# Mutating a nanobody against a DUF3833 domain-containing protein

The target is a DUF3833 domain-containing protein from Alphaproteobacteria.

Target sequence: MKLEDFADKEPKFVLEEFFSGTLRGYGMTIGRLGGFQNRFTIDARGRFDASANVLSLTEDYFFDDGHSDTLTWTILKRSENRYEGRETLIDGTAEGEQSGCAFRWQYSRDVPDADGSKTRFGFDDWFILHDERHMSVHASLTKLGVEVAKLEAFYERVG

Starting nanobody (numbered sequentially, like the target): QVQLVESGGGLVQAGGSLRLSCAASGFTISRADAYWYRQAPGKEREWVAAISSSGDTKRYADSVKGRFTISRDNAKNTVYLQMNSLKPEDTAVYYCNVEGWGTLFLYLEYWGQGTQVTVSA

This is the structural model for those sequences.
Amino acid sequence: MKLEDFADKEPKFVLEEFFSGTLRGYGMTIGRLGGFQNRFTIDARGRFDASANVLSLTEDYFFDDGHSDTLTWTILKRSENRYEGRETLIDGTAEGEQSGCAFRWQYSRDVPDADGSKTRFGFDDWFILHDERHMSVHASLTKLGVEVAKLEAFYERVG
Amino acid sequence: QVQLVESGGGLVQAGGSLRLSCAASGFTISRADAYWYRQAPGKEREWVAAISSSGDTKRYADSVKGRFTISRDNAKNTVYLQMNSLKPEDTAVYYCNVEGWGTLFLYLEYWGQGTQVTVSA
């Protein structure tokens, strides 16, 4: 998929408009061997500070195996269609670009192995807006540039 | 703290059998795909076997098909490699590796320290 494939597709996805307020998500992860790994729900809440052009987004994940995790993003709107964000578990900044109904979010993480060497994992997330309240997510995980896992999710705005 | 500990290696005669175990702590292995790798002296680490998190999918390298069986017991947080009809060329350090989602957008990979398998002629 390429962002220009969505340039003429409506509705226009505006990250801070969709993620402002309260959201509910549902999803699953698919492992390297192509099988189901986990299913989860998400409680998310965001707030956009228009004077600072910063979206603060907190996501609480609840997995079928009983564990939970929280991601806290600080996302700066750099231009009409360009964003960058930080989260404590990623290396450097995540990069975001919007086109039409689509938004692409990319970041990387170095994961140490047993000998202290690091393996580069890349994340390539696509958000597709269906209407003002519903969005699908397709995420791809790469190891050394080769896809090894997927995440599929769906968000709805609650309030 | 995540730890993977392999055990069950040792010295065995050709044609014999060994069962390797990989016990995980600090990580719920049912969320992960698991792998066995091996490395002989002077050679690159090579993949041996894989098992999905549910246990429904198993894969083997051609060199071990029909002789090795990977399995898992998620209740014991442990992965196994049953090695039958062992050959001298199976001599290597065997490593356990697990990969899986830790949190959303955070993929985790862990390795054990290895266990030596030596197959004498």

All structures and binding effects here come from computation rather than measurement.

## Step 1: F105L+L108N

Q: What happens when the nanobody's CDR3 takes F105L+L108N?

A: Predicted binding is about unchanged, so the starting sequence remains the working design. Binder L105 touches target L71 and Y107, as the phenylalanine did, and binder N108 adds a hydrogen bond to target R109. Elsewhere, hydrogen bonds to the backbone of target R32 and F36 disappear, so gains and losses may cancel.

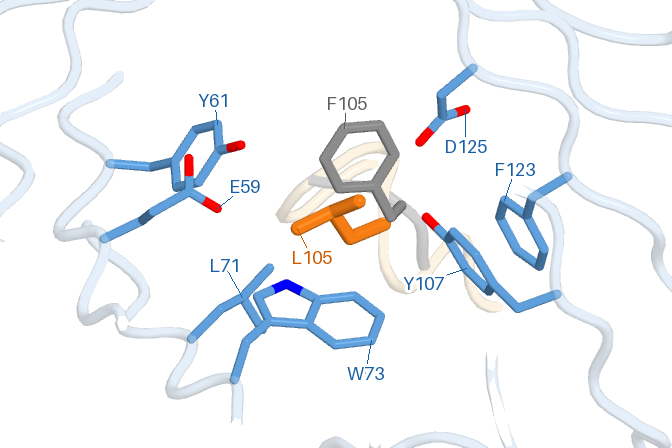
F105L near target Y61, L71 and Y107, with the old side chain gray, the new one orange and target residues blue. Each close-up shows one of several predicted models, with close polar atoms joined by dashes; the text follows the consensus of the predictions, so the two can differ.

## Step 2: S53T+S54D+W101F

Q: How does the complex respond to S53T+S54D+W101F, spanning CDR2 and CDR3?

A: The modelled interface improves, and this becomes the working design. The pose shifts, and binder F101 keeps the tryptophan's contacts with target L141 and A149 while trading T29 and F123 for F121. Binder T53 retains the hydrogen bond to target F36's backbone, and position 54 still has no steady partner. The smaller ring may sit better on this hydrophobic patch, but no single mutation can take the credit.

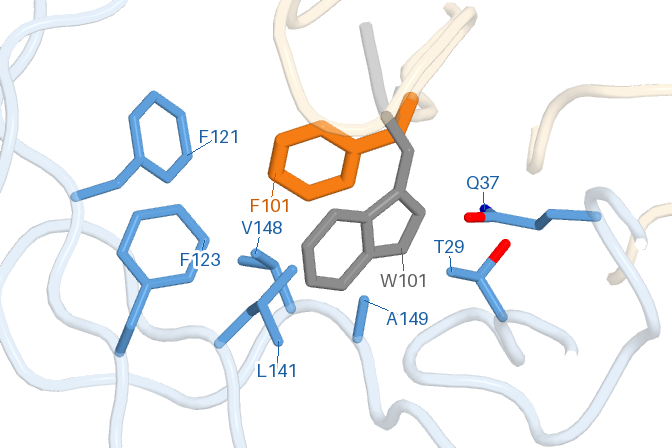
W101F among target F121, F123, L141 and A149.

## Step 3: S52Q+T53V+T57K+F101D

Q: What follows from S52Q+T53V+T57K in CDR2 together with F101D in CDR3?

A: The set is predicted to destabilize the complex severely and is dropped. No reliable pose emerges. Previously, binder S52 and T57 lay against target L33, and binder T53 hydrogen-bonded to target F36. Valine lacks threonine's hydroxyl, and aspartate brings charge to the hydrophobic patch that binder F101 covered. Any of these mutations could contribute.

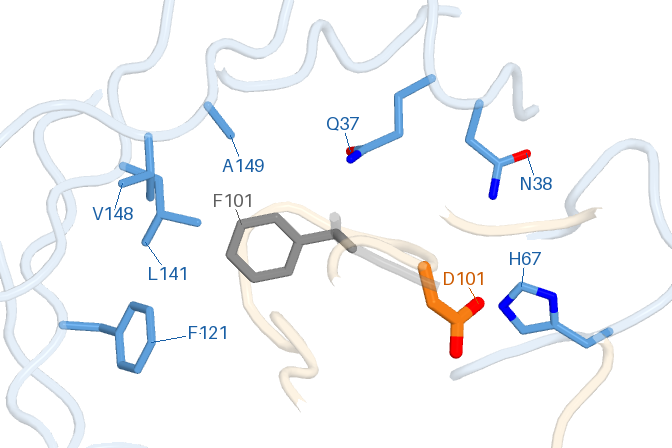
F101D with target F121, L141 and A149.

## Step 4: Y107R

Q: What does Y107R do in the nanobody's CDR3?

A: It is predicted to weaken binding sharply, and the tyrosine stays. Its ring rested against target F121, whereas the arginine variant cannot be placed with confidence. A flexible, charged side chain is probably a poor substitute beside that aromatic residue.

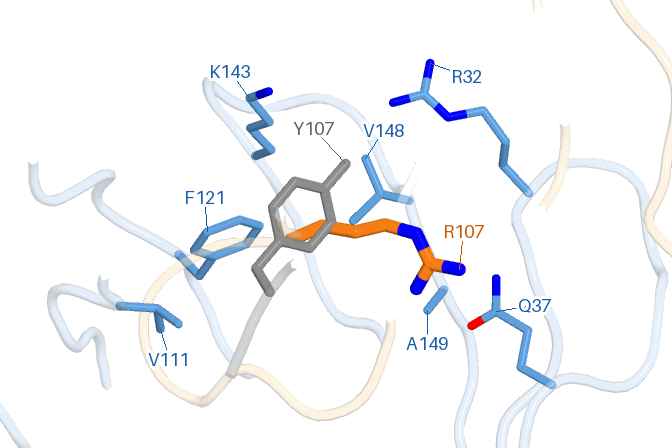
Y107R laid onto the earlier design's pose, near target V111, F121 and K143.

## Step 5: G102I+E109D

Q: How does CDR3 fare with G102I+E109D?

A: The modelled interaction gets stronger, and both mutations are carried forward. Binder D109 keeps the salt bridge to target K143, which binder E99 now joins. Binder I102 only grazes target N38 and D65, and the backbone hydrogen bond to N38 passes from binder position 102 to F101. Better charge pairing or a stiffer loop might explain the gain, though the two mutations are not separated.

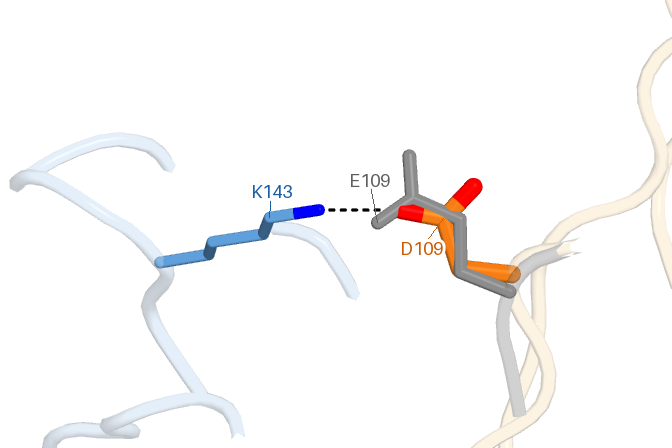
E109D beside target K143.

## Step 6: I51V

Q: What is the effect of I51V in CDR2?

A: Expected affinity holds roughly steady, and the working design keeps isoleucine. Both side chains merely brush target L33, so removing one carbon probably matters little to the interface.

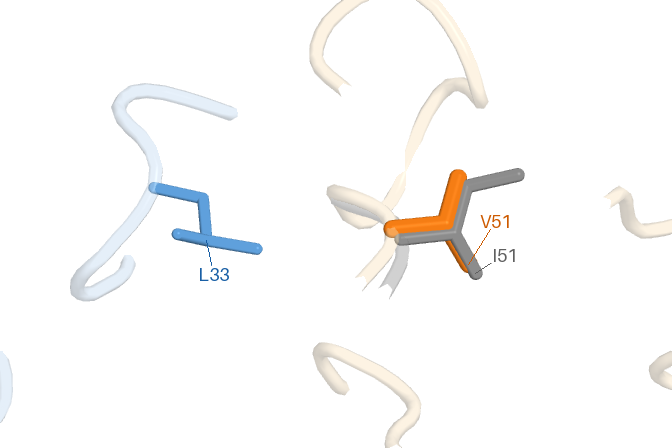
I51V near target L33.

## Step 7: D33R

Q: What comes of reversing a CDR1 charge with D33R?

A: The modelled interface deteriorates drastically, so the mutation is discarded. Binder D33 hydrogen-bonded to the backbone of target R32 and L33, and the variant has no dependable pose. A short carboxylate can accept hydrogen bonds from backbone NH groups. Arginine cannot, and it may also be repelled by target R32.

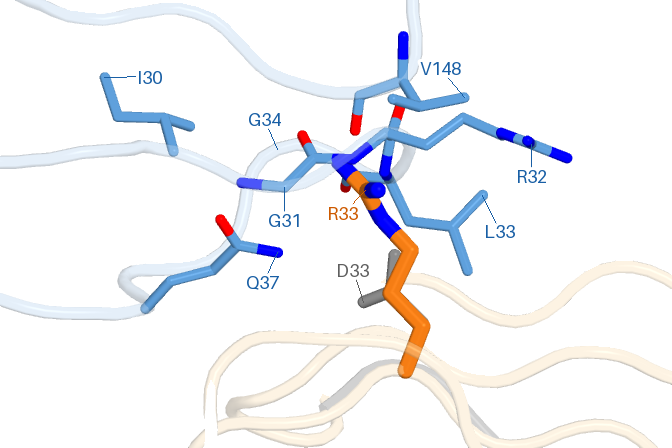
D33R laid onto the earlier design's pose, by target G31, R32 and L33.

## Step 8: D33S+T53S+Y107F

Q: With one mutation in each CDR, how does D33S+T53S+Y107F turn out?

A: It is expected to reduce affinity greatly and is set aside. The binding mode becomes uncertain. In the working design, binder D33 holds the backbone of target R32 and L33, binder T53 holds that of target F36, and binder Y107 meets target V111, P112 and F121. Losing the carboxylate is a plausible cause, given step 7, but the other mutations may share the blame.

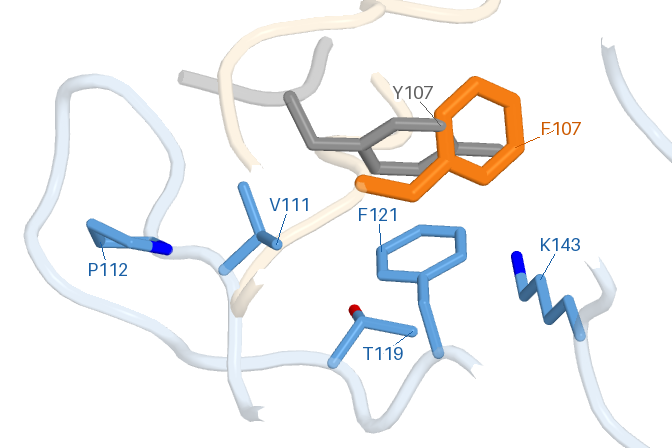
Y107F laid onto the earlier design's pose, near target V111, P112 and F121.

## Step 9: I102A+T103I+L104S

Q: What happens when consecutive CDR3 residues change through I102A+T103I+L104S?

A: The modelled interaction gets much weaker, and the working design stands. Binder L104 nestled among target T29, F40, Y61, F63 and L151, while serine leaves them and hydrogen-bonds to target D69. Binder I103 keeps target H67 but loses F63, and binder A102 has no lasting contact. Vacating the hydrophobic cluster probably costs something, though its share is unknown.

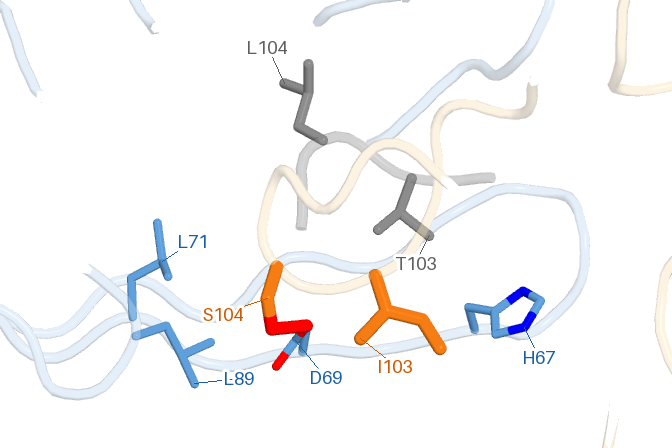
L104S and T103I near target H67, D69 and L71, with the old binder laid onto the new pose.

## Step 10: F101R

Q: What does F101R alone do in CDR3?

A: It is predicted to destabilize the complex, so phenylalanine is retained. The pose moves, and arginine still reaches target L141 and A149 but loses V111, F121 and the backbone hydrogen bond to N38. Its aliphatic stem seems to replace only part of the ring on this nonpolar surface.

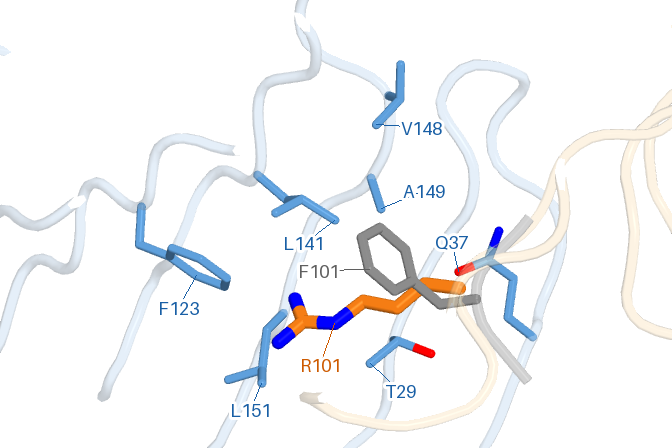
F101R near target F123, L141 and A149.

## Step 11: F101V+T103F+F105Y+L106S

Q: How does the interface take F101V+T103F+F105Y+L106S, all in CDR3?

A: The modelled interface deteriorates markedly, and none of these is kept. Binder V101 no longer reaches target V111 or F121, binder Y105 gives up target Y61, F63 and L89, and binder S106 lets go of target D113. Binder F103 keeps the threonine's partners. New hydrogen bonds form, but apparently cannot offset the nonpolar contact lost across the loop.

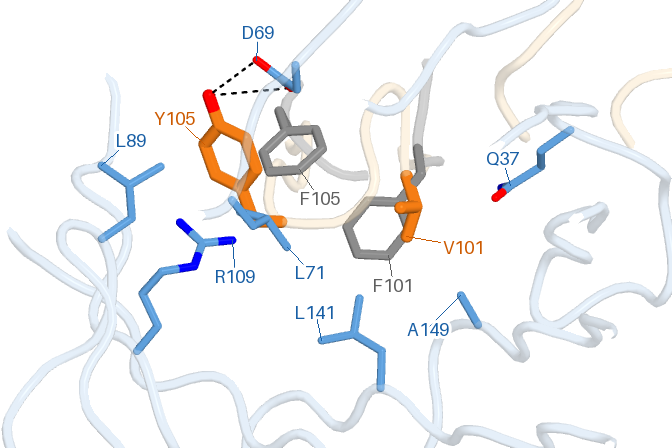
F105Y and F101V with target L71, L89, R109, L141 and A149.

## Step 12: Y110V

Q: What results from Y110V at the end of CDR3?

A: This mutation is predicted to strengthen binding and enters the working design. The tyrosine touched target D113 and hydrogen-bonded to the backbone of A114, whereas valine has no steady contact. However, binder V2 now meets target A114, and the backbones of binder Y107 and D109 bond to target A114 and D113, respectively. Removing the ring may let this target loop settle closer, outweighing the lost salt bridges to target D65 and R32.

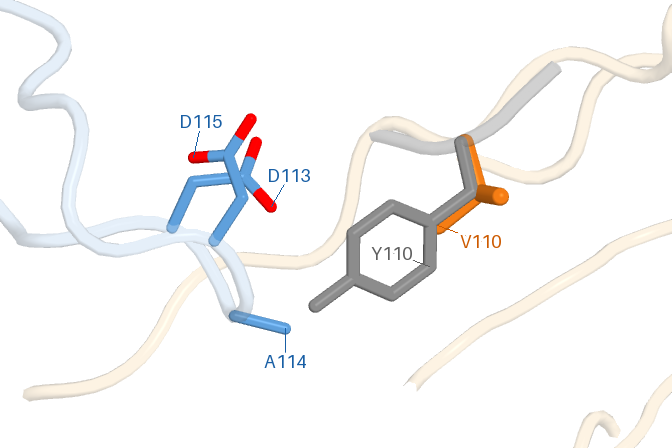
Y110V beside target D113, A114 and D115.

## Step 13: L104I

Q: How does the CDR3 isomer swap L104I play out?

A: The modelled interaction is about as strong as before, and leucine stays. Isoleucine keeps target Y61 and the backbone hydrogen bond to target R109, but loses T29, F40, F63 and L151. Binder I102 gains a backbone hydrogen bond to target N38. The contacts do not fully explain why so much is lost at so little cost.

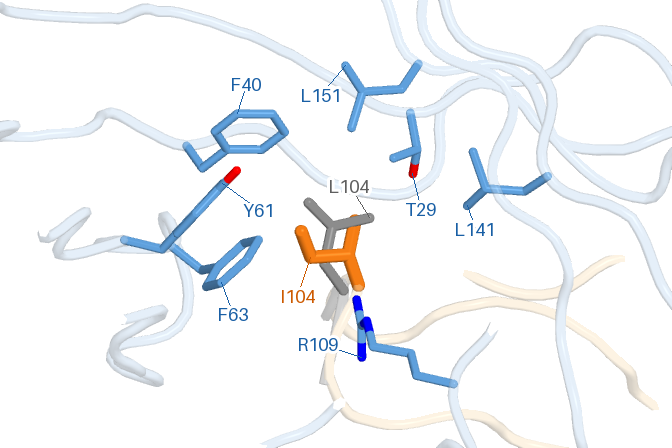
L104I among target F40, Y61, F63 and L151.

## Step 14: T103I

Q: What does T103I do by itself in CDR3?

A: It is expected to reduce affinity substantially and is not adopted. Both residues touch target F63 and H67, so local contacts do not account for the drop. Elsewhere, hydrogen bonds to target R32 and D113 vanish, as does binder F105's contact with target L89. Threonine's size or hydroxyl may help position the loop, and this mutation may also have contributed in step 9.

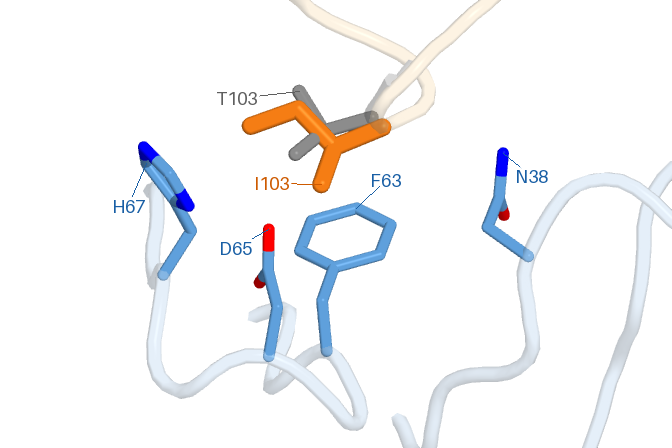
T103I near target N38, F63 and H67.

## Step 15: T28S+R31G+A32L+I51V

Q: What follows when T28S+R31G+A32L in CDR1 joins I51V in CDR2?

A: The combination is predicted to stabilize the complex and becomes the working design. Binder G31 only skims target F36 and Q37, giving up the arginine's hydrogen bond to Q37. Binder positions 28 and 32 remain without steady partners, and V51 is still peripheral. In CDR3, binder I102 gains a backbone hydrogen bond to target N38, while binder L106 and L108 meet target D113 and A114. The benefit may be indirect and cannot be assigned to one mutation.

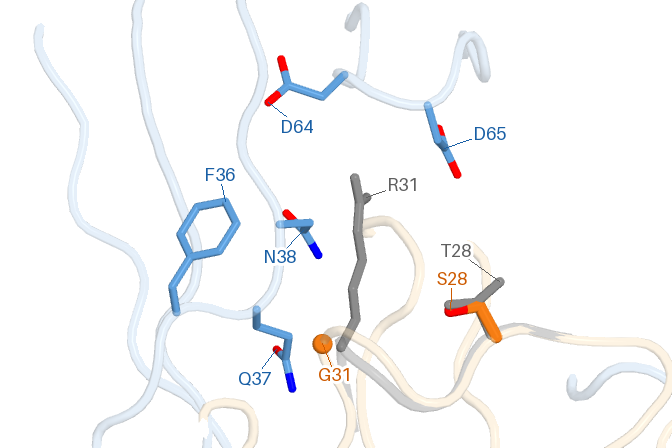
R31G and T28S with target F36, Q37 and D65.

## Step 16: L104F

Q: What is the consequence of L104F in CDR3?

A: The modelled interaction gets weaker, so leucine remains. Phenylalanine meets the same target residues, F40, Y61, F63 and L151, and keeps the backbone hydrogen bond to R109. The contacts therefore offer no explanation. Since isoleucine was tolerated, the ring may simply be too bulky.

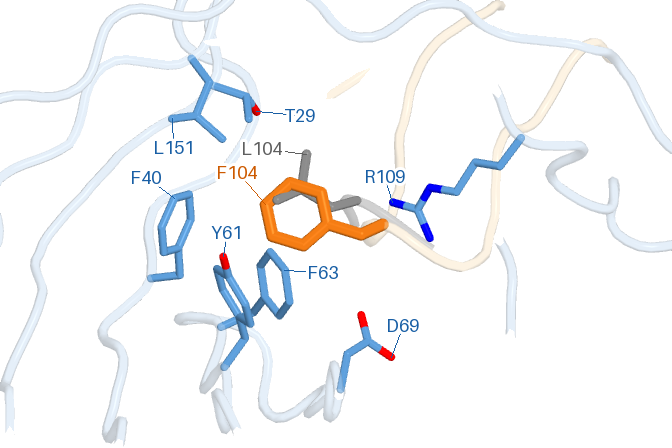
L104F among target F40, Y61, F63 and L151.

## Step 17: I102V+Y107F+D109Q

Q: How does CDR3 respond to I102V+Y107F+D109Q?

A: Together they are predicted to weaken binding, leaving the working design unchanged. All keep their backbone hydrogen bonds, but binder F107 loses target V111. Neutral binder Q109 cannot form the salt bridge to target K143, and the one from binder E99 goes too. Lost charge pairing is a likely contributor, although it is not tested alone.

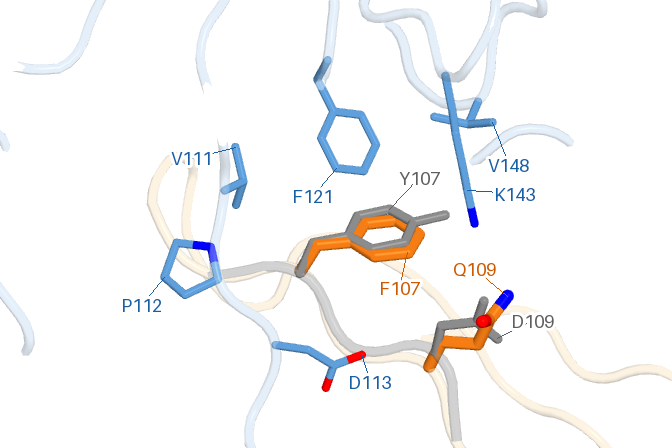
Y107F and D109Q near target V111, F121 and K143.

## The resulting design

The best design comes from step 15 and carries T28S+R31G+A32L+I51V+S53T+S54D+W101F+G102I+E109D+Y110V. It is predicted to bind far more strongly than the start, with a confidently modelled interface.

Final sequence: QVQLVESGGGLVQAGGSLRLSCAASGFSISGLDAYWYRQAPGKEREWVAAVSTDGDTKRYADSVKGRFTISRDNAKNTVYLQMNSLKPEDTAVYYCNVEGFITLFLYLDVWGQGTQVTVSA

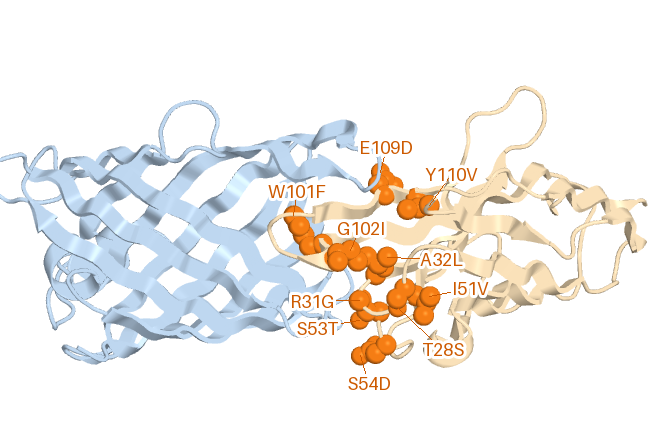
The whole final complex, with the target pale blue, the binder pale orange and side chains that differ from the start as orange spheres.

## What this target wants from a binder

The predictions favor a CDR3 that covers the hydrophobic faces of the target's strands. Binder F101 suits target V111, F121, L141 and A149, with binder Y107 alongside. Binder position 104 favors leucine or isoleucine toward target Y61 and its neighbors, and binder F105 extends the coverage to target L71 and L89. Backbone hydrogen bonds to target N38, R109, P112 and D113 accompany this packing.

Around that core, the predictions favor aspartate at binder 33 for the backbone of target R32 and L33, a hydroxyl at binder 53 for target F36, and acids at binder 99 and 109 for target K143. They prefer threonine at binder 103 and valine over tyrosine at binder 110. They argue against arginine at binder 33, 101 or 107, isoleucine at 103 and phenylalanine at 104.